# Minibinder design against a putative pre-16S rRNA nuclease

Target, a putative pre-16S rRNA nuclease from Bacillota (possibly one domain of it): MQRKMGIDYGDKRIGIALTDALCIISSPYEVYQNKGIDDAISHIASLVKEYNVCEIAMGLPVNMDGTEGERAILHREIGEKIAIQTGVKVFYIDERLTSAEAEEILISSGVRREKRKELIDKISAQIILQTHIESKRGL

Starting binder: LMVLARLTFVAMSDSGLTFDQRQEALAKDPEKFLNLVIKRAKKKGASKKIIKKFKKEKEKYLKISKKELKEEKKENQ

Predicted complex (target, then binder):
């Protein structure tokens, strides 16, 4: 049984999410401390092997006008390195609305303002992955 | 299924269950697991609106899950 992985790559922290075994819903797995690109890729590769990951959705921090700046280009370069190291195809997911979606759900769930900031950082990868798998299902 | 995925994490985040344990519970009996998520979300103060949306997505999840398992059995013949 194969799973899919979502990645929210940050300068200090990397959010990682995995799907269920039927690839229907995503769940946050880990927030990994970023010690550098080579370490991050090695860690991701170990998880790809451990969880039998067949594809990866990576967040792409595009500008609000839809153009790709330096951060988006960097994320594409990182994603390409991940694809080379793991042999798994990487898809790029527009992040422009991710935080707003996360906050709306947390507010509707009754989560307090202080705790919402903590949980948004933890669920960004989950949102990226859920967006990806639902777009492929054609929903 | 955005509400289902996100509320499940929020509701289960302090359950003491690991990622692997939650995945096993979902796979073994998805309806039972998702009903537990609803119960925990209500206890944590989730609004009636979000619970209603979760219930709709639960039924969608169950339908998709049955379809995927059926298709998997046909491929394994």
């Amino acid at each position: 049984m194969q799973r899919k992985m979502g990645i929210d790559y940050g300068d200090k922290r990397i959010g990682i999410a995995l799907t269920d075994a039927l690839c229907i819903i995503s769940s946050p797995y880990e927030v990994y401390q970023n010690k550098g690109i080579d370490d991050a890729i090695s860690h991701i590769a170990s998880l790809v092997k451990e969880y039998n990951v067949c594809e990866i959705a990576m967040g792409l921090p595009v500008n609000m006008d839809g153009t790709e700046g330096e951060r988006a280009i960097l994320h594409r370069e990182i994603g390409e390195k991940i694809a080379i190291q793991t042999g798994v195809k990487v898809f790029y997911i527009d992040e422009r609305l991710t935080s707003a979606e996360a906050e709306e759900i947390l507010i509707s769930s009754g989560v307090r303002r202080e705790k919402r900031k903590e949980l948004i950082d933890k669920i960004s990868a989950q949102i990226i992955l859920q967006t990806h798998i639902e777009s492929k299902r054609g929903l | 299924l955005m509400v289902l995925a996100r509320l499940t994490f929020v509701a289960m985040s302090d359950s003491g269950l690991t990622f692997d344990q939650r995945q096993e519970a979902l796979a073994k009996d998805p309806e039972k697991f998702l009903n537990l998520v609803i119960k925990r979300a209500k206890k944590k103060g989730a609004s009636k609106k979000i619970i209603k949306k979760f219930k709709k997505e639960k039924e969608k999840y169950l339908k998709i899950s049955k379809k995927e398992l059926k298709e998997e059995k046909k491929e394994n013949q």

Every structure and every effect on binding described here comes from computation, not from experiment.

## I64L/S65A

Both swaps lie in helix 4 of the binder, where I64 rests against the target's I24 and R137, and S65 only grazes the target's L22 and I24. Carrying I64L/S65A, the binder is predicted to attach about as firmly as before.

L64 and A65 keep the same partners, which probably explains why such conservative swaps matter little. The starting design remains the baseline.

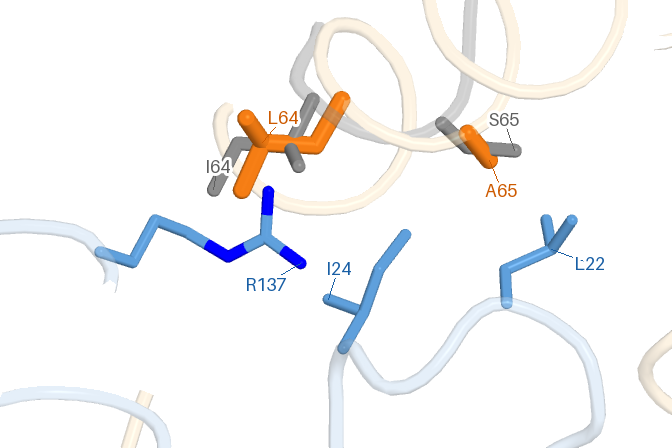
I64L/S65A beside target L22, I24 and R137, with old side chains in gray, new ones in orange and target residues in blue. Throughout, dashed lines are the polar contacts of just the one model drawn; the text follows the consensus of the predictions, so the two can differ.

## S13E/E72Y

The binder's S13, in helix 1, has no lasting contact with the target, and its E72, in helix 4, just brushes target M1 and L22. If S13E/E72Y is introduced, the predicted verdict for binding is improvement.

E13 forms a salt bridge with target K115, and Y72 packs against target M1. Two nearly idle positions now have chemically suitable partners, though either swap could account for the gain. This mutant becomes the baseline.

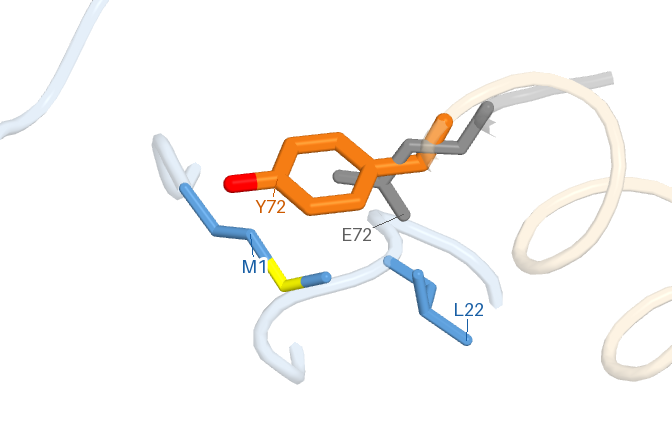
E72Y with target M1 and L22.

## L7A/I50E

L7, in the binder's helix 1, leans on target S109, while I50, in helix 4, leans on target S108. The L7A/I50E mutant is expected to bind about as tightly as the baseline.

Neither A7 nor E50 stays in touch with the target, and nearby contacts rearrange. Packing on these small polar residues seems to add little. The swaps are not kept.

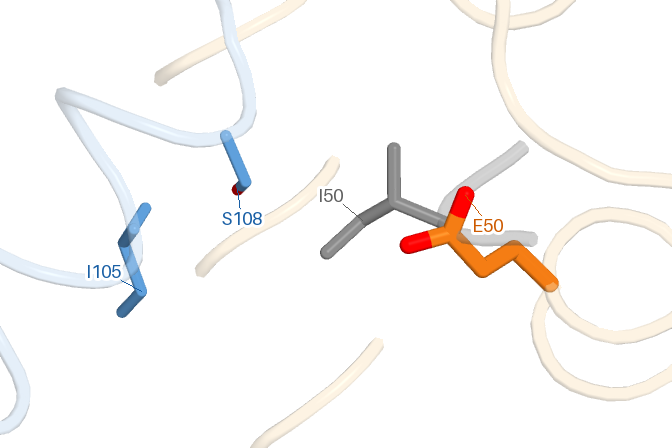
I50E with target I105 and S108.

## R6K

In helix 1, the binder's R6 makes a salt bridge with target E101 and lies against target I105 and I127. R6K appears beneficial to predicted binding.

K6 keeps both isoleucine contacts but gives up the salt bridge, and the binder's I64 and E68 lose contact with target R137. Those losses do not explain a gain. Possibly the slimmer lysine fits between hydrophobic residues better than arginine's broad guanidinium group does. R6K joins the baseline.

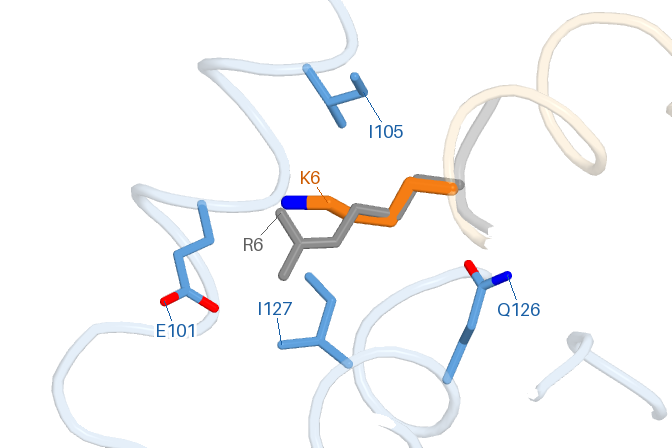
R6K with target E101, I105, Q126 and I127.

## A5K/E13D

Both positions are in the binder's helix 1. A5 sits against target I25 and Q130, with a backbone hydrogen bond to Q126, and E13 pairs with target K115 while touching L119. Carrying A5K/E13D, the binder is predicted to attach far less firmly.

The binder shifts on the target. K5 leaves I25 and reaches target E101 and I105, while D13 loses the salt bridge and hardly meets L119. The binder's L1 also lets go of target I25 and E134. Lysine may be too long for its site, aspartate too short for its own, or both. The baseline stands.

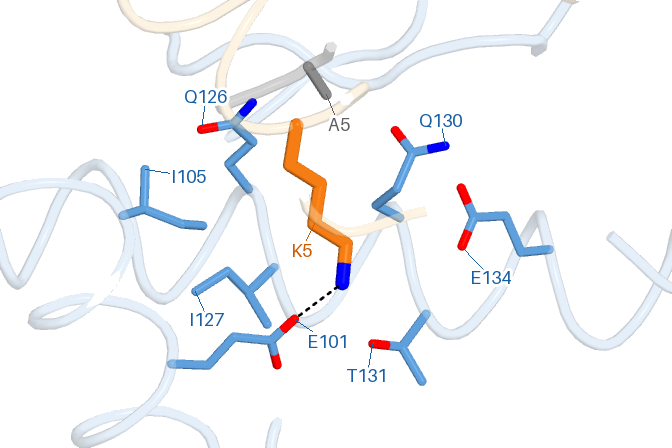
A5K with target E101, I105, Q126, Q130 and their neighbors.

## Y61W

From helix 4, the binder's Y61 hydrogen-bonds to target D20 and packs against target I24 and I25. If Y61W is introduced, the computed verdict is impaired binding.

W61 retains only I24, and the binder's A5 and L26 also come away from target I25. The larger ring lacks tyrosine's hydroxyl and probably disturbs the packing around I25. Y61 stays.

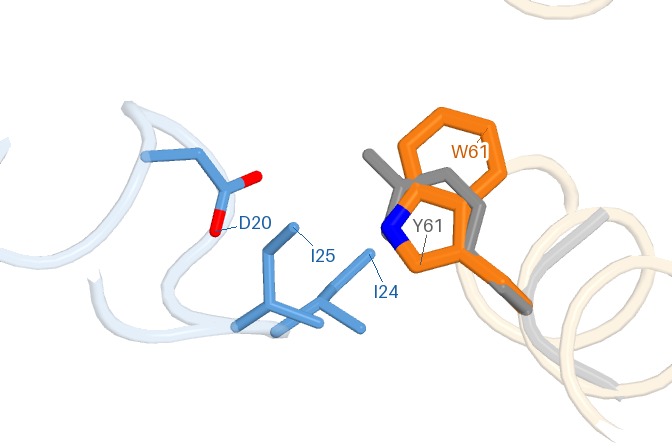
Y61W with target D20, I24 and I25.

## F9P/A46V

F9, in the binder's helix 1, lies across target P28, K122 and I123, and A46, in a binder loop, touches target S109. The F9P/A46V mutant is modelled as a looser binder than the baseline.

V46 still touches S109, but P9 reaches only P28, and the binder's E13 loses target L119. Proline removes a broad hydrophobic surface and tends to distort helices, so it is the likelier cause, although the swaps are not tested apart. Neither is kept.

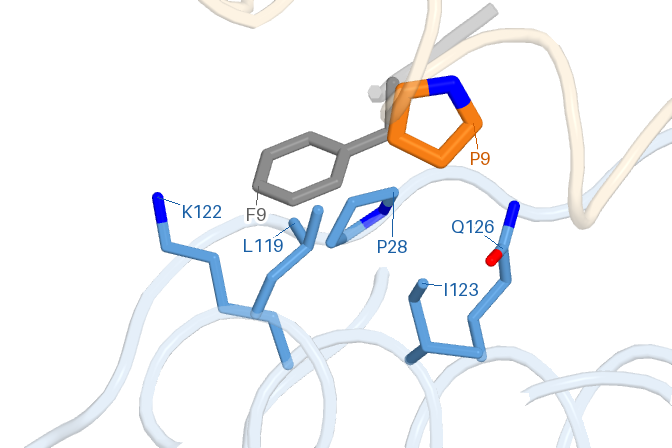
F9P with target P28, K122, I123 and their neighbors.

## L4W

The binder's L4, in helix 1, rests on target I25. L4W appears strongly detrimental to predicted binding.

W4 still rests on I25, and a few contacts even form elsewhere, so the contacts do not account for the drop. A bulky indole may be hard to accommodate where several binder residues gather around I25. The baseline keeps L4.

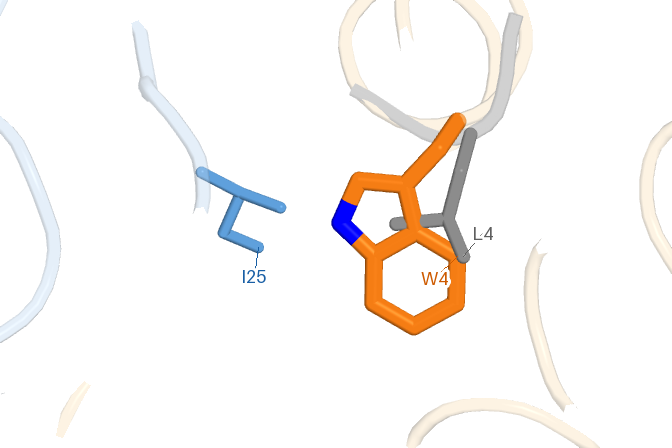
L4W with target I25.

## Y61L

This swap replaces the helix 4 tyrosine that hydrogen-bonds to target D20 and covers target I24 and I25. Carrying Y61L, the binder is expected to attach less firmly.

L61 touches both isoleucines but cannot bond to D20, and the binder's A5 slips off I25. Leucine and tryptophan both lose that hydrogen bond, which suggests that the site wants tyrosine's hydroxyl as well as its hydrophobic ring. Y61 is retained.

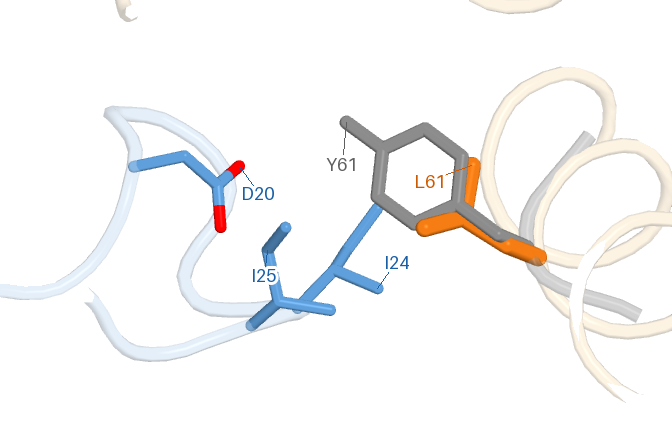
Y61L with target D20, I24 and I25.

## L4F/A5Y

These neighbors in the binder's helix 1 both touch target I25, and A5 also meets target Q130 and bonds through its backbone to Q126. If L4F/A5Y is introduced, the predicted verdict is a severe impairment of binding.

F4 stays on I25, while Y5 leaves it and lies against target Q126, I127 and Q130. As with A5K/E13D, the binder's L1 loses target I25 and E134, and its M2 loses Q130. The added rings probably crowd the start of the helix, though their shares of the blame are unknown. The baseline is unchanged.

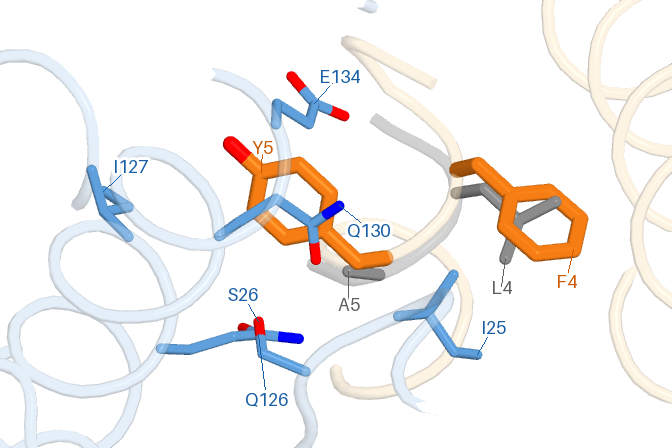
L4F/A5Y with target I25, Q126, I127, Q130 and their neighbors.

## K6I/I50L

The binder's K6, in helix 1, contacts target I105 and I127, and its I50, in helix 4, contacts target I105 and S108. The K6I/I50L mutant is predicted to be a much tighter binder than the baseline.

I6 nestles against target A102, I105 and I123, and L50 lies on target S108 and S109. The binder's M2 and V3 also settle onto I105. Replacing a charged side chain with a compact, nonpolar one plausibly suits this hydrophobic patch, but the gain belongs to the pair. Both swaps enter the baseline.

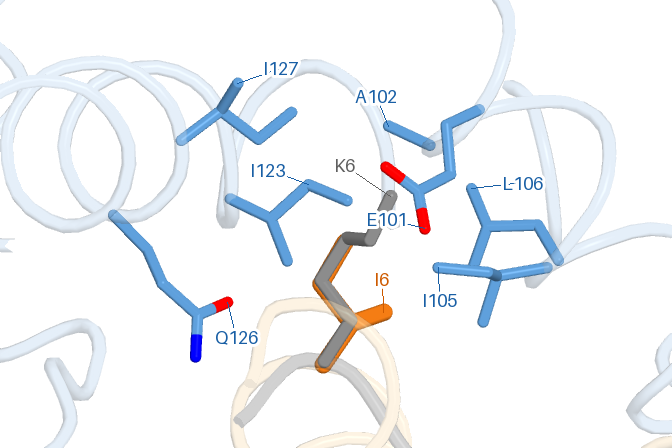
K6I with target A102, I105, I123, I127 and their neighbors.

## R22Q

R22, in the binder's helix 2, makes only glancing contact with target P28. R22Q appears inconsequential for predicted binding.

Q22 has no persistent partner on the target. The position seems too peripheral for its charge to matter much, and the baseline keeps R22.

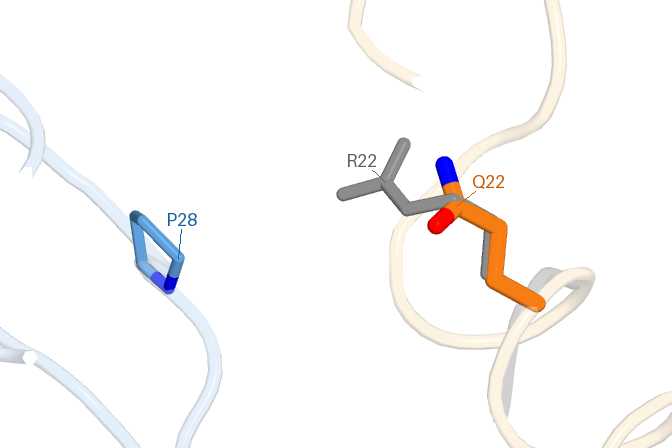
R22Q with target P28.

## A5H

Here the helix 1 alanine that sits against target I25 and Q130, its backbone bonded to Q126, is swapped alone. Carrying A5H, the binder is predicted to attach less firmly.

H5 keeps those contacts, adds a hydrogen bond to Q126, and packs against target Q126 and I127, while the binder's M2 loses I127. Extra contacts need not mean a better fit. Every mutant with a larger residue at position 5 fares worse, which points to limited room. A5 stays.

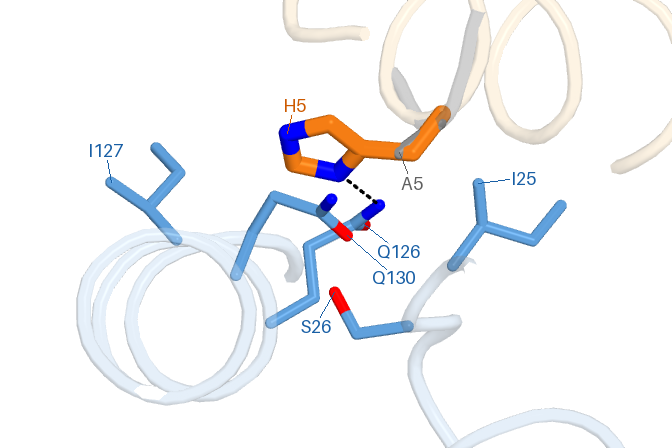
A5H with target I25, Q126, I127 and Q130.

## V3T/L50A

V3, in the binder's helix 1, packs against target I105, and L50, in helix 4, against target S108 and S109. If V3T/L50A is introduced, the computed verdict is essentially no change in binding.

T3 only skims I105, and A50 keeps just S108. Both positions seem tolerant, which hints that I6 supplies much of the gain from K6I/I50L. The swaps are not carried forward.

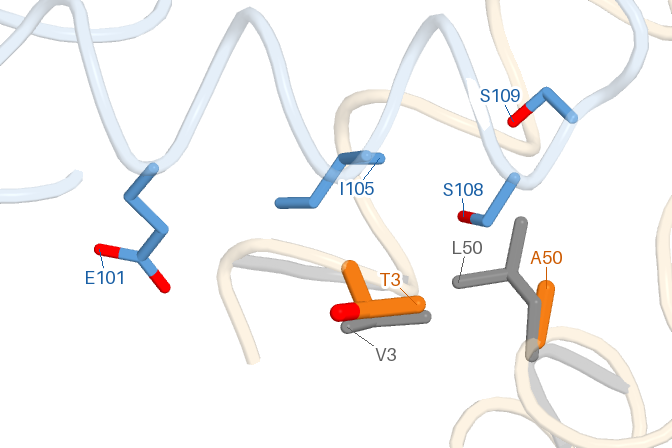
V3T/L50A with target E101, I105, S108 and S109.

## F19V/I64L

F19, in the binder's helix 2, spreads over target L18, S27, Y29 and Y51, while I64, in helix 4, touches target I24 and R137. The F19V/I64L mutant is expected to bind more loosely than the baseline.

V19 reaches only Y29, L64 keeps only I24, and the binder's D20 loses its hydrogen bond to target Y51. Since I64L is tolerated alongside S65A, the missing phenyl ring is the likelier cause. The baseline stands.

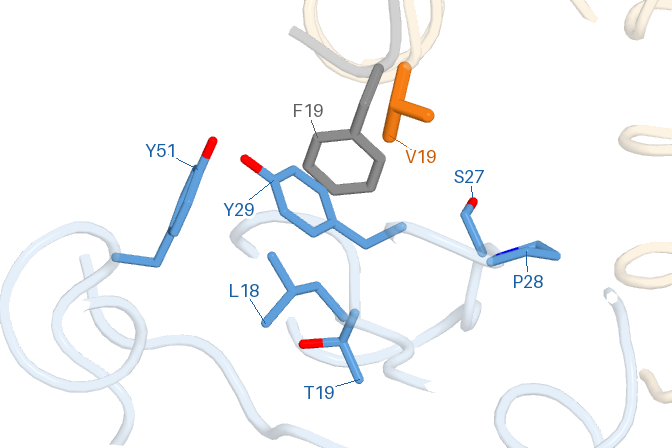
F19V with target L18, S27, Y29, Y51 and their neighbors.

## F19V/Y72F

The same helix 2 swap, at the ring covering target L18, S27, Y29 and Y51, is paired with one in helix 4, where the binder's Y72 rests on target M1. F19V/Y72F appears detrimental to predicted binding.

F72 preserves the M1 contact, while V19 again touches only Y29. The binder's V10 and E13 also lose target L119. A loss with two different partner swaps suggests that valine is too small for this partly aromatic site. Neither swap is kept.

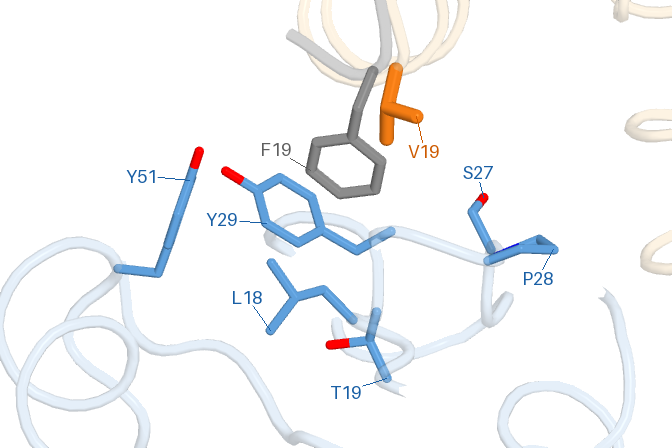
F19V with target L18, S27, Y29, Y51 and their neighbors.

## I6F

The binder's I6, in helix 1, fits against target A102, I105 and I123. Carrying I6F, the binder is predicted to attach less firmly.

F6 keeps I105 but trades A102 and I123 for target Q126 and I127, and the binder's M2 loses I105 and I127. Hydrophobicity alone seems insufficient, as the ring probably cannot fit where the compact isoleucine does. I6 stays.

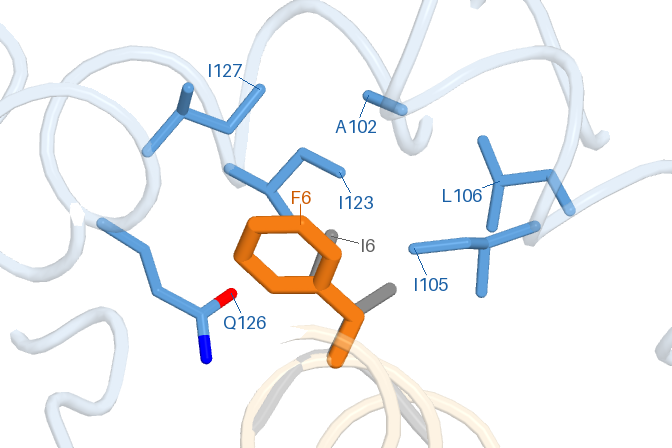
I6F with target A102, I105, I123, Q126 and I127.

## The resulting design

The best design carries R6I/S13E/I50L/E72Y. It is predicted to bind far better than the starting design, and its interface is modelled with confidence.

Final sequence: LMVLAILTFVAMEDSGLTFDQRQEALAKDPEKFLNLVIKRAKKKGASKKLIKKFKKEKEKYLKISKKELKEYKKENQ

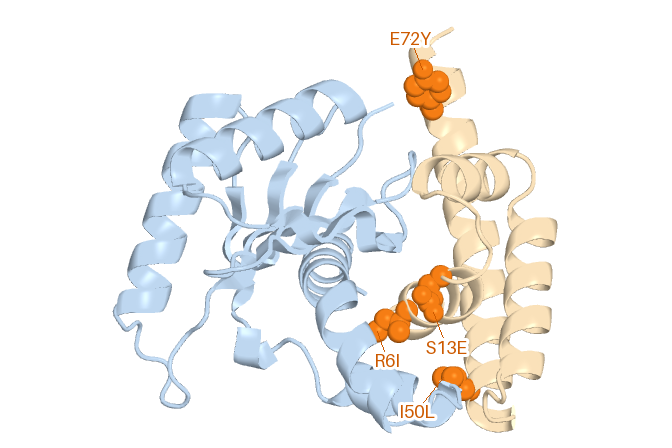
The final complex, with the target in pale blue, the binder in pale orange and the side chains that differ from the start as orange spheres.

## What this target wants from a binder

In the binder's helix 1, the predictions favor a compact aliphatic residue such as I6 against target A102, I105 and I123, even though it offers no salt bridge to E101. They also favor alanine at position 5, leucine at position 4 and, on evidence from a paired swap, the ring of F9 over target P28 and I123.

Elsewhere, they favor the large aromatic F19 against target L18, Y29 and Y51, and Y61 both to cover target I24 and I25 and to hydrogen-bond to target D20. E13 near target K115 and Y72 on target M1 help as a pair. Binder positions 3, 7, 22, 50, 64 and 65 look tolerant of the swaps tried.

The models argue against bulky residues at binder positions 4 and 5, arginine or phenylalanine at 6, proline at 9, a small residue at 19, and replacing the tyrosine at 61. A new salt bridge or hydrogen bond is not predicted to make up for a side chain that fits its site poorly.